Student: The target is a GGDEF domain-containing protein from Alteromonas: MKKALKSDSTSCVALLDVDNFKKINDRYGHLVGDEVLTTLTRTIQKRIRKSDKLCRYGGEEFLIYFSDTDQQSAKRILDELNASLPRRKLWSGTDQKFSVSFSSGLLDVNGETNLDTIIKACDDLLYKAKREGRARVAAFSF

The starting binder is a nanobody: QVQLVESGGGLVQAGGSLRLSCAASGSISKFTIMGWYRQAPGKQRELVAAIFRGGLTKYADSVKGRFTLSRDNAKNTVYLQMNSLKPEDTAVYYCNVFSSRDYWGQGTQVTVSS

This is the structural model for those sequences.
């Protein structure tokens, strides 16, 4: 990822966080939480290209590098991913159906090579997405 | 609720400098993306510069290299250093805190004479 950040100006980074993940774990247990994370991982990997990078950044956070992808296209991909996640699914070992979504902070990375700086900025945008209602992308643009 | 207090505007000759300040206070001070917009007479308000909590800055092409945005997170204050000012920079400059509410300041006039 650091090497890719020094390349052409058309790349984006997104930080994703599973909405209400603590509530899912508290209500249904960590095994269900793990199934949710696995489902999200697989869904993302199916949608992104081989040149893109996916990394699990924390317990329920994912980091995506979109190579040669403008911010509007990356936002569309993230919105499509959210729409493709299971709705009202009966997860393994549960007695209730529930839906899963994520919130995202999305930033074009033109000219910036410091990954920590990029992630901190994406975190600011992710926080905005959560404050605005979750299940959405907050992006920075002029 | 967030309050924004802008200062530092004024009249300056082309080629000169001004430093704008925006102090934010209230309940959302720990996490906001802060920035400056400007609005010239008869034009739409445009984003000039933004700074993230971690220090990442973004600038409009028209001001890149001339304007420098910095922040003091302890004081919840951002500073816009405007150098090599041009008559085209004449506008009311508005501070903004990027949050779920998009809080704005009252604006400060910057006038650059030729």
């Amino acid at each position: 990822m650091k090497k890719a950040l020094k390349s052409d100006s058309t790349s984006c980074v997104a930080l994703l966080d599973v909405d209400n993940f603590k509530k899912i774990n508290d209500r249904y247990g960590h095994l269900v939480g793990d199934e949710v994370l696995t489902t999200l991982t697989r869904t993302i990997q199916k949608r992104i290209r081989k040149s893109d990078k996916l990394c699990r950044y924390g317990g329920e956070e994912f980091l995506i590098y979109f190579s040669d992808t403008d911010q509007q296209s990356a936002k569309r991909i993230l919105d499509e991913l959210n729409a493709s996640l299971p709705r009202r699914k009966l997860w393994s070992g549960t007695d209730q159906k529930f839906s899963v979504s994520f919130s995202s902070g999305l930033l074009d990375v033109n000219g910036e090579t410091n990954l920590d700086t990029i992630i901190k900025a994406c975190d600011d945008l992710l926080y905005k997405a959560k404050r605005e209602g979750r299940a959405r992308v907050a992006a920075f643009s002029f | 609720q967030v309050q924004l207090v802008e200062s530092g505007g004024g009249l300056v000759q082309a080629g000169g400098s001004l430093r704008l300040s925006c102090a934010a206070s209230g309940s959302i001070s720990k996490f906001t993306i802060m920035g400056w917009y400007r609005q010239a007479p008869g034009k739409q308000r445009e984003l000039v510069a933004a700074i993230f909590r971690g220090g990442l800055t973004k600038y409009a092409d028209s001001v890149k290299g001339r304007f420098t945005l910095s922040r003091d997170n302890a004081k919840n204050t951002v500073y816009l250093q405007m150098n090599s000012l041009k008559p085209e920079d004449t506008a009311v400059y508005y501070c903004n805190v990027f949050s779920s509410r998009d809080y704005w300041g009252q604006g400060t006039q910057v006038t650059v004479s030729s």

Where do they meet?

Tutor: The site spans a helical stretch from Thr117 to Lys128, strand residues Leu107, Asp108 and Phe140, and neighboring loops that include Phe142. Numbering is sequential along each chain, not an antibody scheme. Residues we name from 107 upward are the target's; lower numbers, and all mutations, are the binder's. Every structure and binding verdict here comes from computation, not measurement.

Student: Phe52 in CDR2 packs against the target's Ala121, Asp124, Leu125 and Phe140. What is the predicted effect of F52R on binding?

Tutor: Strongly negative. No reliable pose emerges, probably because this largely nonpolar patch accommodates a charge poorly.

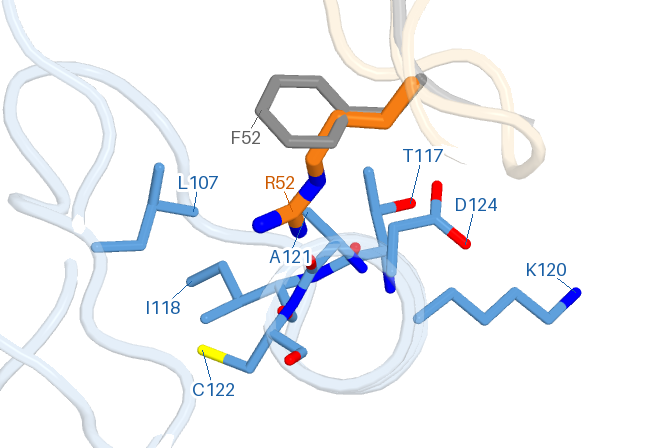
F52R laid onto the earlier pose near Leu107, Ala121 and Asp124, with the old side chain gray, the new one orange and target residues blue. The close-ups each come from a single predicted structure, whose polar contacts are dashed; the discussion ignores those that don't recur across predictions.

Student: Arg53 forms salt bridges with Asp123 and Asp124, and its backbone hydrogen-bonds to Asp124. Ser99 in CDR3 grazes Lys128 and Glu132. Is R53P+S99A predicted to bind worse?

Tutor: Yes, far worse. Pro53 merely rests on Asp124, Ala99 makes no lasting contact, and Phe52 loses Asp124. Proline has no backbone NH to donate, which may explain it.

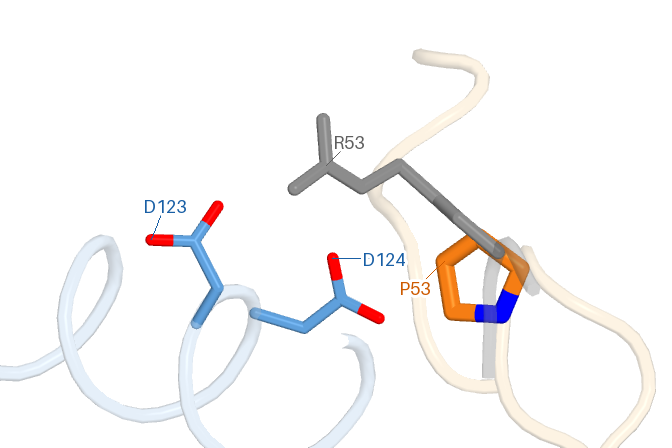
R53P beside the target's Asp123 and Asp124.

Student: Ile28 in CDR1 has no stable contact, while Leu56 in CDR2 sits against Glu112 and Thr117. Is I28V+L56W expected to bind more strongly or more weakly?

Tutor: Much more weakly, with no dependable pose. Tryptophan may be too bulky there, though the mutations aren't separated.

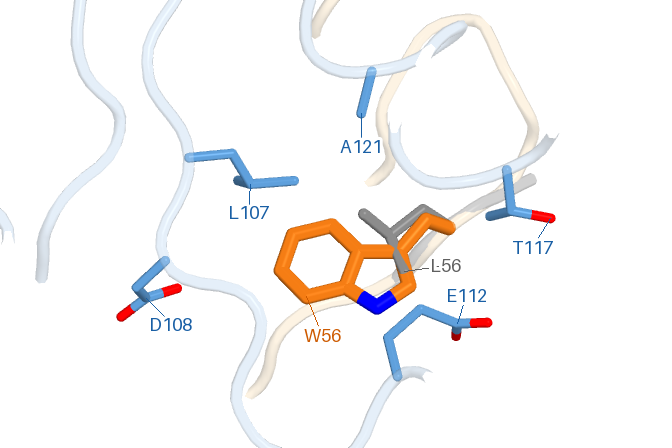
L56W laid onto the earlier pose near Leu107, Glu112 and Thr117.

Student: Phe52 covers its nonpolar patch, and Tyr59 brushes Phe142. If built, would F52W+Y59F beat the starting design?

Tutor: Probably not; it is predicted to fall short. Phe59 still brushes Phe142. Trp52 adds Leu107 and a hydrogen bond to Ala121's backbone, but Arg53 loses its Asp123 salt bridge and backbone bond to Asp124. The larger ring may displace the loop.

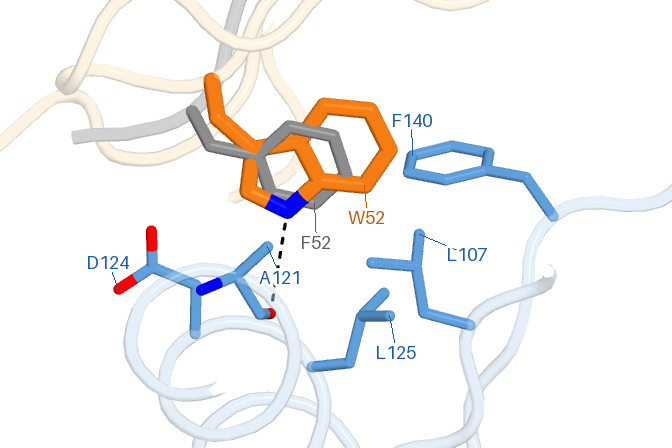
F52W among Leu107, Ala121, Asp124, Leu125 and Phe140.

Student: Leu56 touches Glu112 and Thr117, and Ser99 lies at the margin. How does L56F+S99T compare in predicted affinity?

Tutor: It closely matches the start, which we keep. Phe56 also reaches Leu107 and Ala121, Thr99 skims Tyr127, and Phe98 gains packing nearby, all without evident benefit.

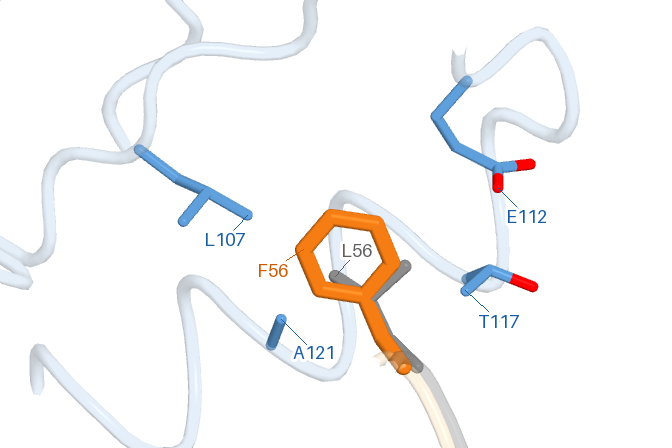
L56F with Leu107, Glu112, Thr117 and Ala121.

Student: Phe31 in CDR1 has no steady partner. Lys58 in CDR2 binds Asp108's side chain and backbone and lies against Phe140 and Phe142. What is the computed effect of F31K+K58R?

Tutor: Positive, so this becomes the working design. Lys31 pairs with Asp123 and packs on Tyr127. Arg58 keeps the lysine's contacts, adding Leu107, Asn110 and a hydrogen bond to Val109's backbone. Its flat guanidinium group, rich in donors, plausibly suits this stretch, though either mutation could contribute.

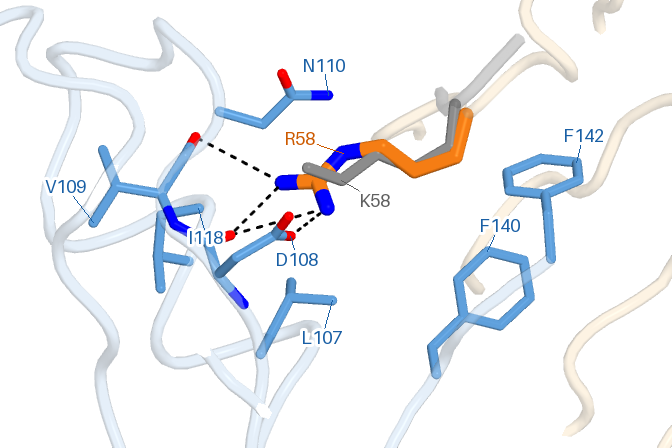
K58R beside Asp108, Val109, Asn110, Phe140 and Phe142.

Student: Ser29 rests on Tyr127, and Arg58 has that network around Asp108. Is S29R+R58G a worse binder in the predictions?

Tutor: Yes, by a wide margin. Arg29 still rests on Tyr127, but Gly58 only grazes Phe142, and Ala60 loses that ring. Removing the side chain at 58 is the likelier cause.

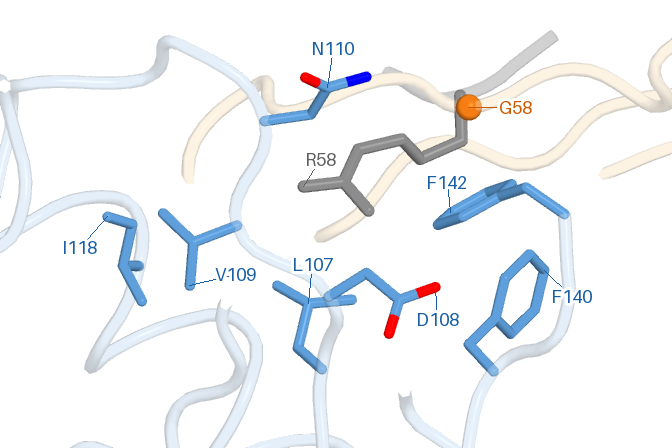
R58G near Asp108, Phe140 and Phe142.

Student: Leu56 now touches just Thr117, while Arg58 holds Asp108. Stronger or weaker predicted binding for L56H+R58T?

Tutor: Far weaker, and the binder finds no convincing placement. Threonine is presumably too short to replace arginine's bonds, and histidine may add to the cost.

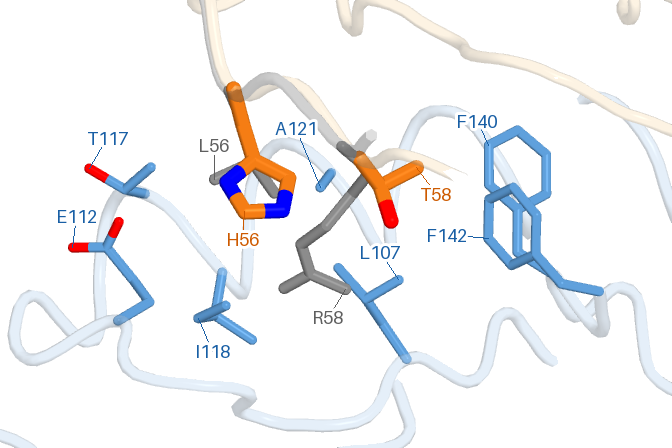
L56H+R58T with Leu107, Glu112, Thr117, Phe140 and Phe142.

Student: With Phe52 on its patch and Leu56 on Thr117, would switching to F52Y+L56H beat the working design?

Tutor: Probably not; it is predicted to fall far short, with an uncertain pose. Both mutations add polarity to packing positions, and either might be responsible.

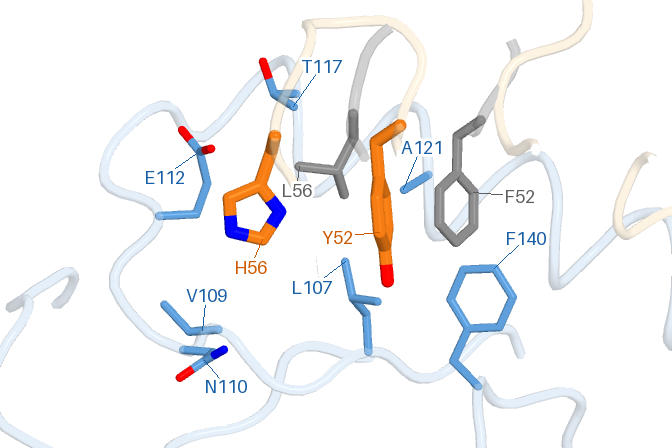
F52Y+L56H near Leu107, Thr117, Ala121 and Phe140.

Student: Thr32 in CDR1 makes no persistent contact, and Ser100 in CDR3 just reaches Arg131. How does T32H+S100D compare in modelled affinity?

Tutor: It outperforms the working design and replaces it. His32 lightly touches Tyr127 and Arg131. Asp100 forms a salt bridge with Lys128 and a backbone hydrogen bond to Glu132, despite sharing that glutamate's charge. Arg58 loses its Val109 bond. The new charge pair may drive the gain, but it isn't isolated.

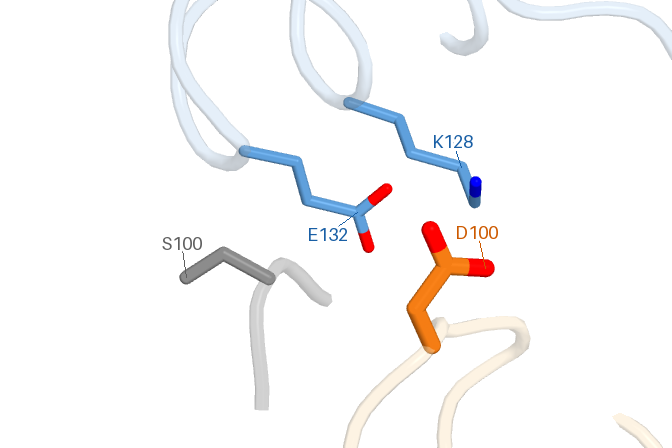
S100D with Lys128 and Glu132, the old binder laid onto the new pose.

Student: Arg58 still binds Asp108 and packs on Leu107, Asn110, Phe140 and Phe142. What is the predicted effect of R58K alone?

Tutor: Negative. Lysine keeps the salt bridge and the phenylalanines, but loses Leu107, Asn110 and the bond to Asp108's backbone. Arg101 also comes near the like-charged Arg131. Positive charge at 58 apparently isn't enough; arginine's shape and extra donors seem to matter.

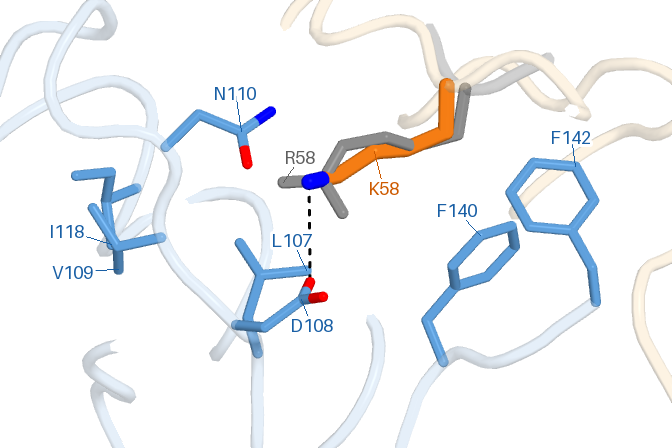
R58K beside Leu107, Asp108, Asn110, Phe140 and Phe142.

Student: Arg53 pairs with Asp123 and Asp124, and its backbone bonds to Asp124. Is R53S expected to bind worse?

Tutor: No, it is predicted to bind better, and we carry it forward. Serine keeps the backbone bond and adds a side-chain hydrogen bond to Asp124. Lys31 packs on Asp123, Arg58 regains Val109, and Asp100 loses both its bond to Glu132 and that like-charge approach. A short donor may fit better now that Lys31 pairs with Asp123.

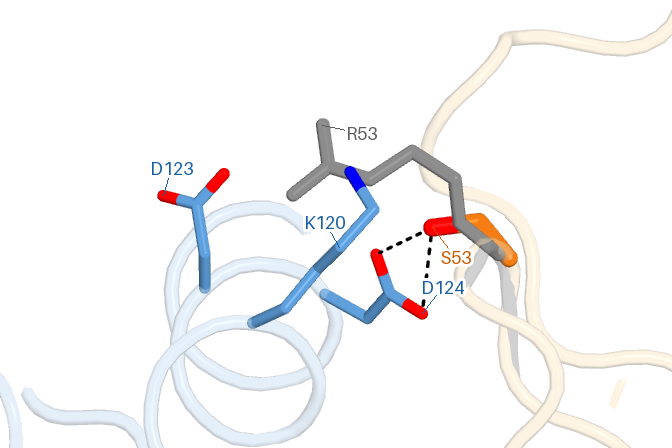
R53S with Lys120, Asp123 and Asp124.

Student: Lys31 engages Asp123 and Tyr127, while Gly54 in CDR2 skims Lys120 and Asp124. Is K31I+G54A computed to be stronger or weaker?

Tutor: Neither; about equal, so the working design stands. Ile31 has no stable contact, Ala54 packs on Lys120, and His32 gains Tyr127 and a hydrogen bond to Asp124, perhaps offsetting the lost salt bridge.

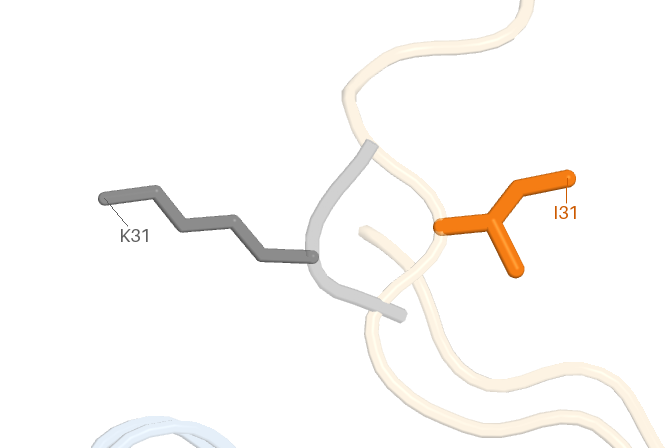
K31I, with the old binder laid onto the new pose and no target residue close enough to draw.

Student: Ser53 bonds to Asp124, and Arg58 to Asp108 and Val109. Would S53N+R58H, if made, beat the working design?

Tutor: Probably not; the prediction puts it far behind. Asn53 retains only the backbone bond. His58 packs on Leu107 and Phe140 without arginine's polar bonds, probably being too short and mostly uncharged.

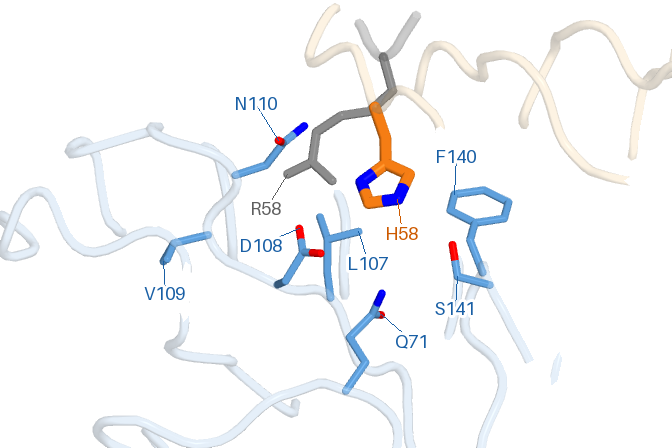
R58H near Leu107, Asp108, Val109 and Phe140.

Student: Arg58 has those same partners, and Ser99 now has no regular one. How does R58P+S99R compare in expected affinity?

Tutor: It falls far short. Pro58 keeps only Phe140 and Phe142, Arg99 brushes Tyr127, and Lys31 loses Asp123. Proline cannot donate hydrogen bonds and may also distort the strand.

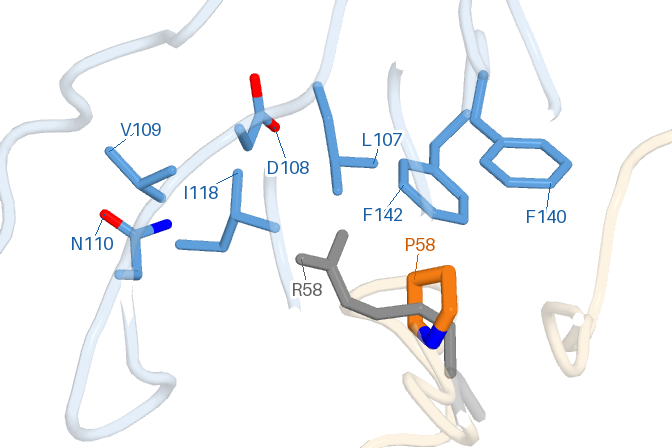
R58P near Asp108, Val109, Phe140 and Phe142.

Student: Gly54 lightly touches Lys120 and Asp124. What is the predicted effect of G54A alone?

Tutor: Neutral, so glycine stays. The methyl group settles on Lys120 without apparent gain. That suggests K31I was also roughly neutral in the earlier pair.

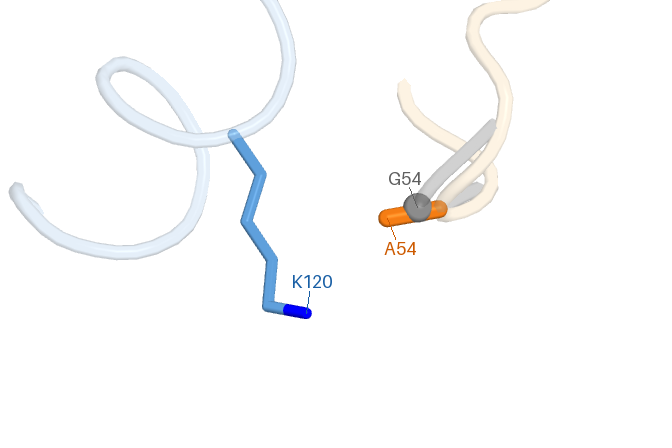
G54A beside the target's Lys120.

Student: Ser53 holds Asp124, and Arg58 holds Asp108 and Val109. Is S53Y+R58T modelled as a worse binder?

Tutor: Yes, much worse. Tyr53 keeps just the backbone bond, and Thr58 touches only Phe140. Losing arginine's network is the likely main cost, though tyrosine may contribute.

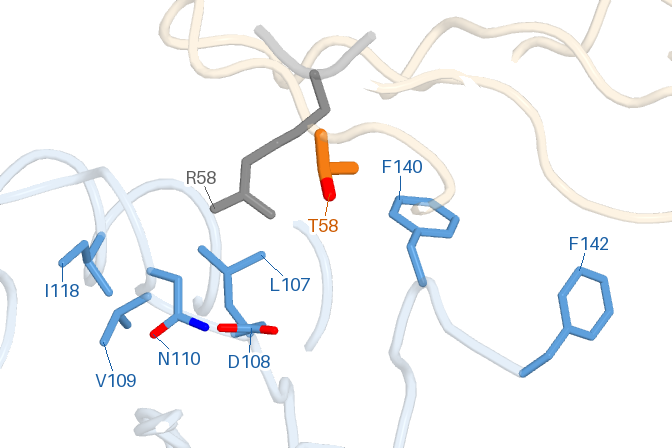
R58T near Asp108, Val109, Phe140 and Phe142.

Student: Ser99 has no consistent contact. Stronger or weaker predicted binding with S99A?

Tutor: Neither; about equal, and serine stays. Ala99 only grazes Tyr127 and Arg131. This points to proline as the problem in R53P+S99A, although the background differs.

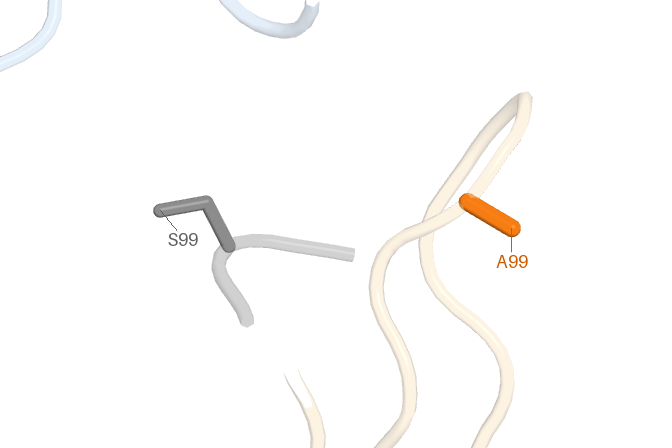
S99A, with the old binder laid onto the new pose and no target residue near enough to draw.

Student: Which design is best overall?

Tutor: The one carrying F31K+T32H+R53S+K58R+S100D, predicted to bind far better than the start, with a confidently modelled interface: QVQLVESGGGLVQAGGSLRLSCAASGSISKKHIMGWYRQAPGKQRELVAAIFSGGLTRYADSVKGRFTLSRDNAKNTVYLQMNSLKPEDTAVYYCNVFSDRDYWGQGTQVTVSS

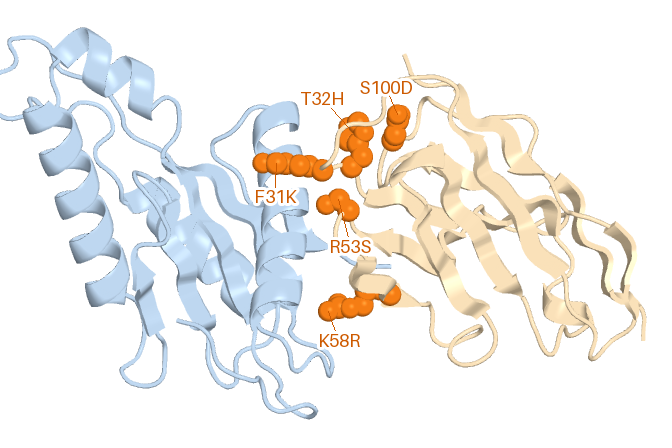
The final complex, with the target pale blue, the binder pale orange and side chains that differ from the start as orange spheres.

Student: So what does this target want from a binder?

Tutor: The predictions favor a nonpolar center with well-fitted polar contacts around it. Phe52 covers Ala121, Leu125 and Phe140, supported by Ile33 on Leu125 and by Leu47, Ala50 and Ala60 on the target's phenylalanines. Position 58 favors arginine, reaching Asp108 and the adjacent backbone. Position 53 favors a small donor, serine, with its backbone also bonded to Asp124.

Lys31 complements Asp123 but appears replaceable. His32 and Asp100 help as a pair, though neither is a firm contact in the final model. Position 56 appears to accept leucine or phenylalanine, while 54 and 99 tolerate alanine.

The predictions argue against arginine at 52 and any tested replacement for Arg58. Proline at 53, larger rings at 52, and tryptophan or histidine at 56 also look unfavorable, though each appears only alongside another mutation.